# Fitting an antibody to an excisionase-family DNA-binding domain

A phenylalanine at the very end of the target chain marks one edge of this binding site, which runs along a helix to a neighboring loop and helix. The target is an excisionase-family DNA-binding domain from Eggerthellaceae, and the binder is an antibody Fv.

Target sequence: MLSTKEAATRLGVSEPRVRAMLNKHVLEGTKIGRTWAVSEQSVENRMHTRPSAGRPRKDSSTAPAAPSYDIEAARRLYRECRATLSGTFNSAFLDQAESKEEEDFYVAVSTFFLQKRQQELIEQGVF

Starting design: VH: QVQLVQSGAEVKKPGASVKVSCKAFGYSFTDFLMHWVRQAPGQGLEWVGWIFPALGITNYAQKFQGRVTMTRDTSISTAYMELSRLRSDDTAVYYCARLSLSAFPSPIWGQGTMVTVSS VL: DIQMTQSPSSVSASVGDRVTIACRASESVSIAFNWYQQRPGKAPQLLIYAYKRLQSGVPSRFSGSGSGTDFTLTINSLQPEDFATYYCQQANVFRATFGGGTKLEIK

The two are predicted to dock like this:
């Protein structure tokens, strides 16, 4: 069982949003006095079954586009990550990270590309 | 619970061969490279090579090309390293290790197998 | 293959000292640059991965740093259990290379 704070962190939303989701039964939980105990499974299920419900950026755009996953934007992000974070490693990325989460992201993505390259070369017999 | 268990110490004469085994427990043996690393008494770590157990594909350090053969038996989750035409400077502890390119999964080393080459 | 040149080969120090161990790669390495600790009669144990990230359970007195091809392991306020041999290690997609080792001995 998770607190509303823990659930909010996992889902990338605010605690008021988690409470609204609980009240609307989008998340499962039990209210004990004034606090919620949130189902871990319900949070995990929500994370896997609502890809289009991401938090669109509310900014100065004149009309919000319908929330959708833009495959070309995702592909651009993938290509940029690959170009920047694969191959020869630059320690400045980790040294200048502004948070542990950002540092963790750089390590994870760089390692992913290195492992994928290794797997590809083994499967192709190039070694 | 995850561990690598190696065969026991061996004493060999120059010119002979030795085959060291390494049995994997608690993880998917075929999914990860198995490395072999040796250490002569009082010396540093020396990479010998790896085997990819799923395919039996190997990669050896240039120094050992032609003398080392790495094999595996996936039915018993066991890797093998055979070193031929032994000489006295092959006396070392031989480790198997699951080394990865990341912290996940964590590296695992076998307990080491002492191979002594003496006349 | 990338050559890893480790210095010093040995160092004599006292409990409480600060020790710095250097490792230089002959060319650029991947993010898989690691430090291992090996106590006598034991297999090596991962200490630091991704050149500066502490492995789980490693005390904060250990730190890693680096720039370009030059990397450093620092041990602040040595403890009795820190007297061991330390190895740098790089892995590219196919091969692993270890430094020659630095033996840390009690003065």
């Amino acid at each position: 069982m998770l607190s509303t704070k823990e659930a909010a962190t996992r889902l990338g939303v605010s605690e008021p949003r988690v409470r609204a989701m609980l009240n609307k039964h989008v998340l499962e939980g039990t209210k004990i006095g004034r606090t919620w105990a949130v189902s871990e499974q319900s949070v995990e299920n929500r994370m896997h079954t609502r890809p289009s419900a991401g938090r669109p950026r509310k900014d100065s755009s004149t009309a919000p586009a319908a929330p959708s996953y833009d495959i070309e934007a995702a592909r651009r992000l993938y290509r940029e990550c690959r170009a920047t974070l694969s191959g020869t490693f630059n320690s400045a990325f980790l040294d200048q990270a502004e948070s542990k989460e950002e540092e963790d992201f750089y390590v994870a993505v760089s390692t992913f590309f290195l492992q994928k390259r290794q797997q590809e070369l083994i499967e192709q017999g190039v070694f | 619970q995850v561990q690598l268990v190696q065969s026991g110490a061996e004493v060999k004469k120059p010119g002979a061969s030795v085959k060291v085994s390494c049995k994997a427990f608690g993880y998917s043996f075929t999914d990860f490279l198995m490395h072999w690393v040796r250490q002569a008494p009082g010396q540093g770590l020396e990479w010998v090579g790896w085997i990819f157990p799923a395919l039996g594909i190997t990669n050896y350090a240039q120094k050992f090309q032609g003398r080392v053969t790495m094999t595996r038996d996936t039915s018993i989750s066991t890797a093998y390293m055979e070193l031929s035409r032994l000489r006295s400077d092959d006396t070392a502890v031989y480790y198997c290790a699951r080394l990865s390119l990341s912290a996940f999964p964590s590296p695992i080393w076998g307990q080491g197998t002492m191979v002594t080459v003496s006349s | 293959d990338i050559q890893m040149t480790q210095s010093p080969s040995s160092v004599s120090a006292s409990v409480g000292d600060r020790v710095t161990i250097a490792c230089r790669a002959s060319e650029s390495v991947s993010i898989a640059f690691n430090w291992y600790q090996q106590r006598p009669g034991k297999a090596p144990q991962l200490l630091i991965y991704a050149y500066k990230r502490l492995q789980s359970g490693v005390p904060s007195r250990f730190s890693g740093s680096g720039s370009g091809t030059d990397f450093t392991l620092t041990i602040n306020s040595l403890q009795p259990e820190d007297f061991a041999t330390y190895y740098c290690q790089q892995a590219n997609v196919f091969r692993a290379t270890f430094g020659g080792g630095t033996k840390l001995e009690i003065k």

All structures and binding effects here are computed, not measured. Binder residues are marked HC (heavy chain) or LC (light chain), and unmarked residues belong to the target. Numbering is sequential along each chain.

## The light-chain loops and HC CDR3

What is the effect of phenylalanine in place of LC Ser30?

Prediction: Predicted binding is reduced, so the starting design remains the running best. The small serine rests against Leu114. A ring may be too bulky here, but this variant cannot be placed reliably enough to tell.

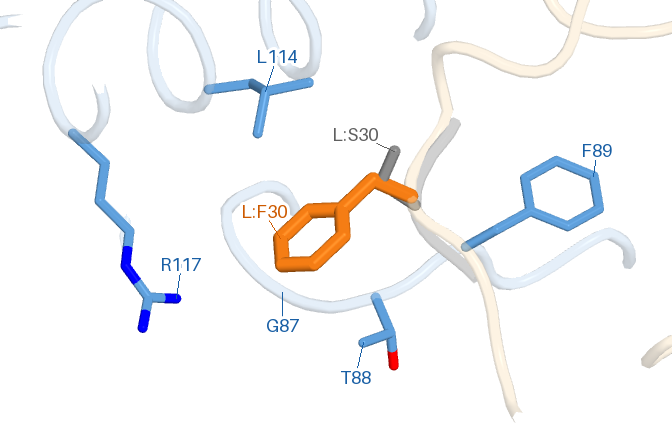
Phenylalanine in place of LC Ser30 near Phe89, Leu114 and Arg117, with the old side chain gray, the new one orange and target residues blue. Throughout, dashed lines are the polar contacts of just the one model drawn; the text goes by what most predictions agree on, which may be fewer bonds.

What follows from combining glycine in place of HC Ser102, arginine in place of LC Tyr51 and tyrosine in place of LC Val93?

Prediction: The combination is predicted to boost binding and becomes the running best. HC Gly102 gives up serine's hydrogen bond to Gln115, while the neighboring backbone gains bonds to Gln115 and Thr111, perhaps because glycine lets the loop settle. LC Arg51 trades contact with Phe89 for a hydrogen bond to Ser91 and a salt bridge to Asp95. LC Tyr93 meets valine's partners, Leu114, Arg117, Gln118 and Leu121, with a larger side chain. No single mutation can take the credit.

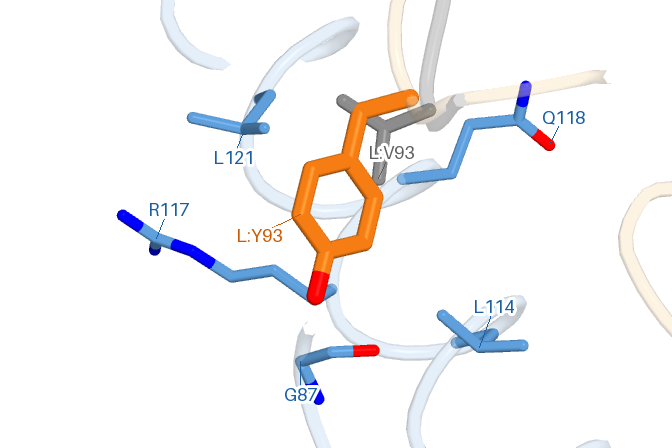
Tyrosine in place of LC Val93, beside Leu114, Arg117, Gln118 and Leu121.

How does asparagine in place of HC Phe104 fare?

Prediction: It is predicted to diminish binding. Asparagine keeps the backbone hydrogen bond to Gln115 and adds another through its side chain, but the ring's packing against Thr111 disappears. The polar bond apparently cannot repay that loss.

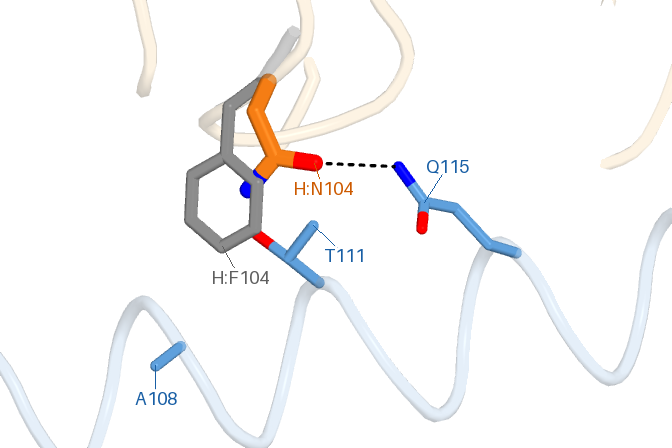
Asparagine in place of HC Phe104, near Ala108, Thr111 and Gln115.

What does tryptophan in place of LC Tyr93 do?

Prediction: Predicted binding is reduced. Of tyrosine's partners, tryptophan retains only Arg117, and the backbone hydrogen bond to Gln118 is gone. LC Phe94 now reaches Gln118, but LC Ile31 leaves Phe89. The double ring seems to fit this stretch of helix poorly.

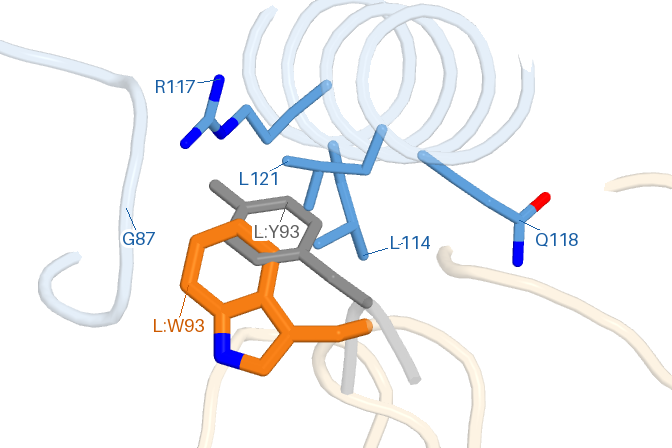
Tryptophan in place of LC Tyr93, with Leu114, Arg117, Gln118 and Leu121.

## The Phe89 loop and the adjoining helix

What happens with phenylalanine in place of LC Arg51?

Prediction: Predicted binding is improved, making this variant the running best. The salt bridge to Asp95 and hydrogen bond to Ser91 give way to ring contacts with Phe89, Ser91 and Leu94. Contact with Val107 passes from LC Arg53 to LC Ala50. Covering this largely nonpolar patch appears to be worth more than pairing charges at its edge.

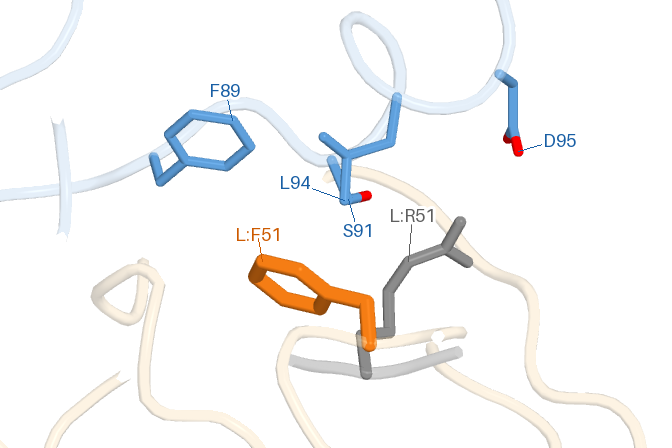
Phenylalanine in place of LC Arg51, among Phe89, Ser91, Leu94 and Asp95.

With LC Phe51 present, how does tryptophan in place of LC Tyr93 compare?

Prediction: Predicted binding is greatly reduced. Tryptophan now keeps tyrosine's packing partners and reaches Gly87, but again lacks the backbone bond to Gln118. HC Leu101 and HC Phe104 lose their backbone bonds to Gln115, and HC Leu101 leaves Gln118. Accommodating the larger ring probably disturbs the adjacent heavy-chain loop.

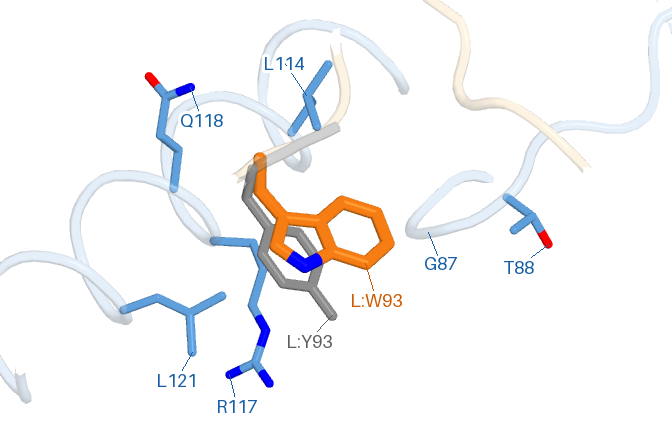
Tryptophan in place of LC Tyr93, near Gly87, Leu114, Arg117, Gln118 and Leu121.

What comes of phenylalanine in place of LC Ile31?

Prediction: The mutation is predicted to diminish binding. The ring keeps isoleucine's contacts with Phe89, Val107 and Ser110 and adds Ser91 and Leu94. However, the backbone hydrogen bond with Phe89 shifts from LC Val29 to LC Phe31, and LC Ser28 leaves Thr88. This suggests a loop rearrangement that costs more than the extra packing returns.

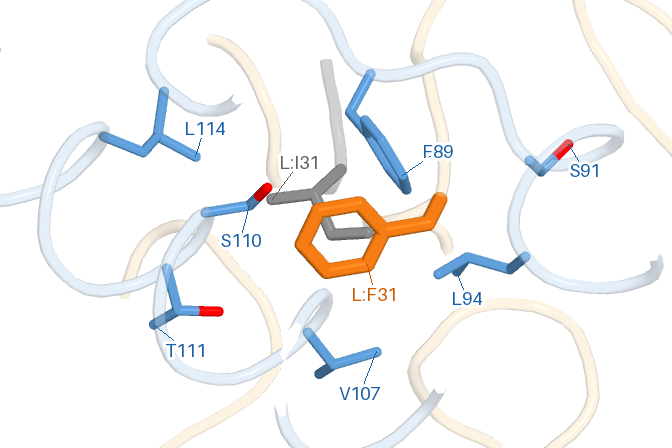
Phenylalanine in place of LC Ile31, among Phe89, Ser91, Leu94, Val107 and Ser110.

## The target's tail and the central patch

How does binding respond to serine in place of LC Phe94?

Prediction: Serine is predicted to boost binding and is carried forward in the running best. Phenylalanine touches Leu121 and Phe127, whereas serine touches only Phe127. The contacts do not explain the gain, though relief of crowding is possible.

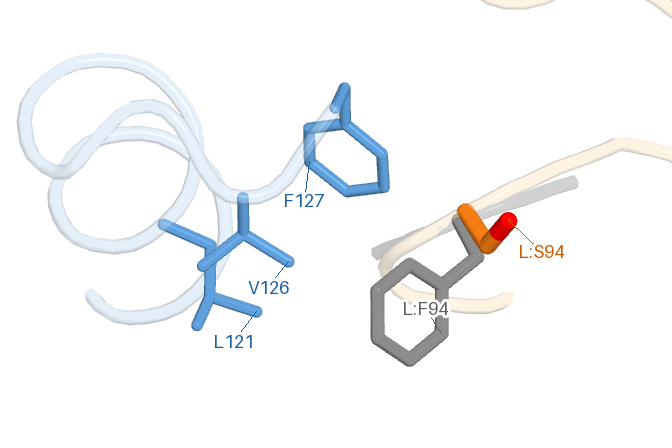
Serine in place of LC Phe94, near Leu121, Val126 and Phe127.

What about alanine in place of LC Ile31?

Prediction: Predicted binding is sharply reduced. Alanine still meets Phe89 but falls short of Val107 and Ser110, and HC Leu101 loses its packing against Gln115. Since phenylalanine also fares worse, isoleucine seems well sized to bridge the target's loop and helix.

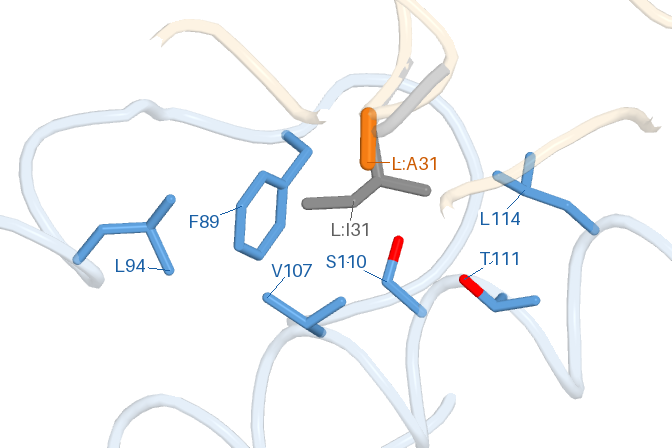
Alanine in place of LC Ile31, with Phe89, Val107 and Ser110.

## The charged edge and the helix face

What results from leucine in place of LC Val29, asparagine in place of LC Arg53 and asparagine in place of LC Tyr93?

Prediction: Together they are predicted to diminish binding greatly. LC Leu29 preserves the backbone bond with Phe89. LC Asn53 replaces a like-charge approach to Lys100 with a hydrogen bond, but forfeits salt bridges to Glu103 and Asp104. LC Asn93 only grazes Gln118, and the heavy chain's backbone bonds to Gln115 vanish. Either asparagine could be costly, but their effects cannot be separated.

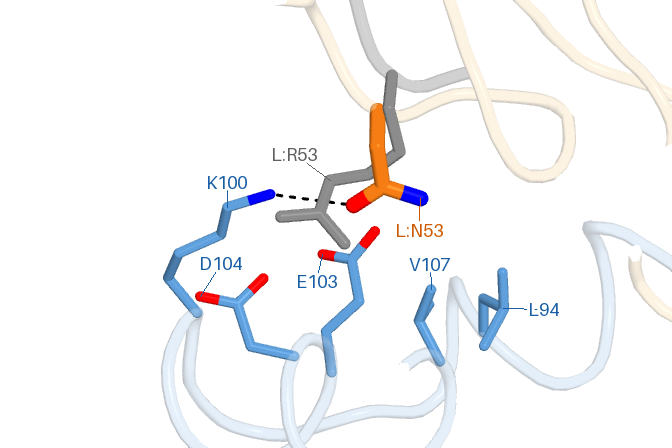
Asparagine in place of LC Arg53, near Lys100, Glu103 and Asp104.

How does a variant fare with serine in place of HC Gly102, leucine in place of LC Ile31 and isoleucine in place of LC Tyr93?

Prediction: Its predicted binding is much reduced. HC Ser102 regains its hydrogen bond to Gln115, while its neighbors lose backbone bonds to Gln115 and Thr111. LC Leu31 misses Val107. LC Ile93 touches Gln118 and Phe127 but gives up Leu114, Arg117 and Leu121. Any of these losses may contribute.

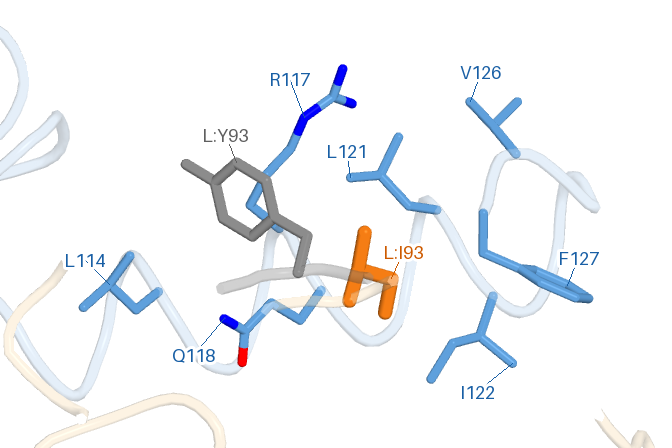
Isoleucine in place of LC Tyr93, with Leu114, Arg117, Gln118, Leu121 and Phe127.

## The flanks around Phe89 and Phe127

What is the outcome of serine in place of HC Asn59, tryptophan in place of LC Val29 and methionine in place of LC Phe51?

Prediction: Predicted binding is strongly reduced. HC Ser59 keeps little of asparagine's contact with Phe127. LC Trp29 merely brushes the target loop and loses the backbone bond with Phe89. LC Met51 still lies against Phe89 and Ser91, though LC Lys52 loses its salt bridge to Glu103. The broken backbone pairing is a plausible cause, but is not tested alone.

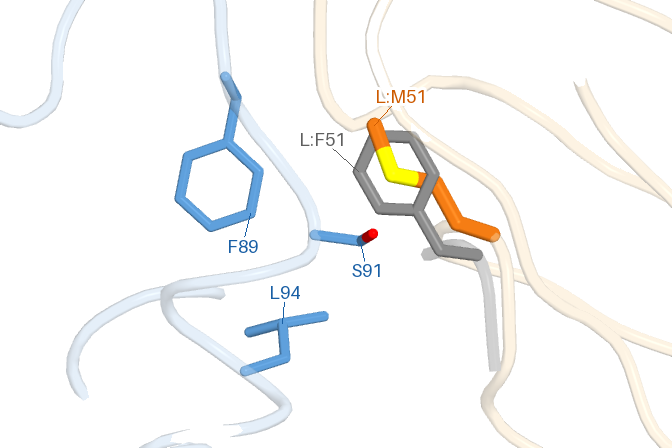
Methionine in place of LC Phe51, beside Phe89, Ser91 and Leu94.

What does leucine in place of LC Ser30 bring?

Prediction: It is predicted to diminish binding. Leucine keeps Leu114 and adds Gly87, and LC Ile31 also reaches Leu114, but LC Tyr93 loses its packing against Gln118. As with phenylalanine here, added bulk seems unhelpful, perhaps because it displaces neighbors.

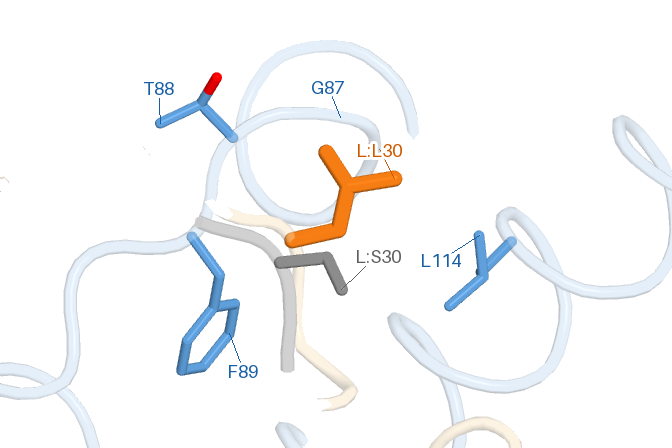
Leucine in place of LC Ser30, near Gly87, Phe89 and Leu114.

How does phenylalanine in place of HC Trp50 compare?

Prediction: Predicted binding is reduced. Tryptophan spans Ile122 and Phe127, while the smaller ring reaches only Phe127. HC Leu33 picks up contact with Ile122, apparently without making up the difference.

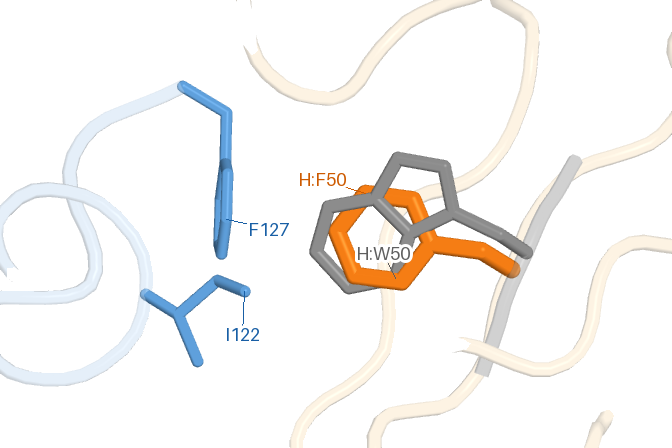
Phenylalanine in place of HC Trp50, beside Ile122 and Phe127.

What happens with aspartate in place of HC Trp50, leucine in place of LC Ala50 and asparagine in place of LC Tyr93?

Prediction: These mutations are predicted to diminish binding severely. The original residues cover Ile122 and Phe127, Val107, and the helix around Gln118, respectively. The variant's placement is too uncertain to assign new contacts, although exchanging two aromatic side chains for small polar ones probably removes important packing.

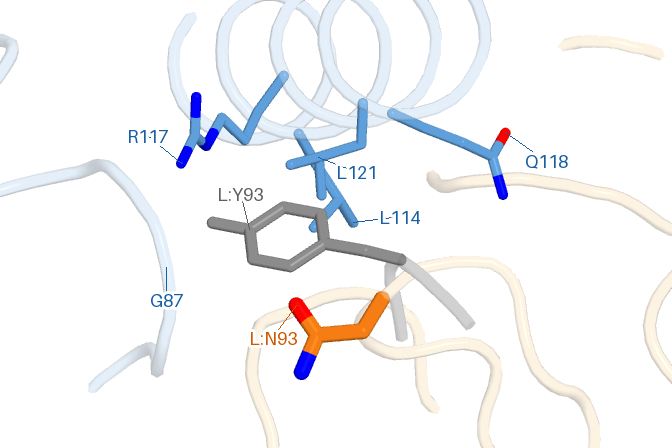
Asparagine in place of LC Tyr93 near Leu114, Arg117, Gln118 and Leu121, with the variant laid onto the earlier design's pose.

## The whole interface

The overall best design carries glycine in place of HC Ser102, phenylalanine in place of LC Tyr51, tyrosine in place of LC Val93 and serine in place of LC Phe94. Its predicted binding is greatly improved over the start, and its interface is modelled with confidence.

Final design: VH: QVQLVQSGAEVKKPGASVKVSCKAFGYSFTDFLMHWVRQAPGQGLEWVGWIFPALGITNYAQKFQGRVTMTRDTSISTAYMELSRLRSDDTAVYYCARLSLGAFPSPIWGQGTMVTVSS VL: DIQMTQSPSSVSASVGDRVTIACRASESVSIAFNWYQQRPGKAPQLLIYAFKRLQSGVPSRFSGSGSGTDFTLTINSLQPEDFATYYCQQANYSRATFGGGTKLEIK

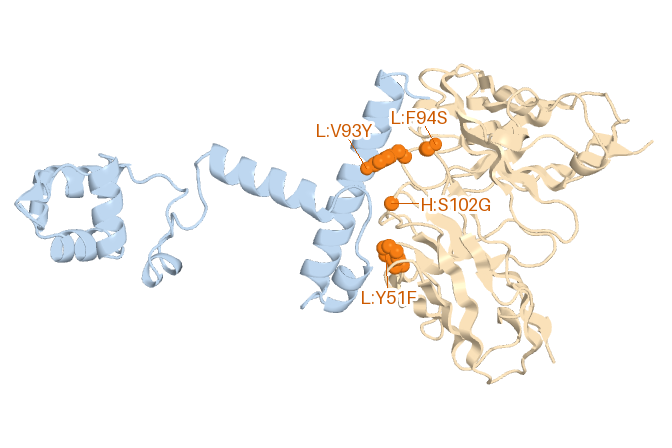
The final complex, with the target pale blue, the binder pale orange and side chains that differ from the start as orange spheres.

The predictions favor nonpolar and aromatic side chains of well-matched size: isoleucine at LC 31 between Phe89 and Val107, phenylalanine at LC 51 against Phe89, tyrosine at LC 93 along the helix from Leu114 to Leu121, and tryptophan at HC 50 across Ile122 and Phe127. They also favor phenylalanine at HC 104 against Thr111, and small serines at LC 30 and LC 94.

Glycine at HC 102, valine at LC 29 and arginine at LC 53 have support only from combined mutations. In the best model, LC Lys52 and LC Arg53 pair with the acidic edge formed by Asp95, Glu103 and Asp104.

The predictions disfavor bulk at LC 30, tryptophan at LC 93, a much smaller or larger residue at LC 31, and smaller replacements for the rings at HC 50 and HC 104. Added contacts tend not to pay when they disturb the backbone hydrogen bonds involving Phe89, Gln115 or Gln118.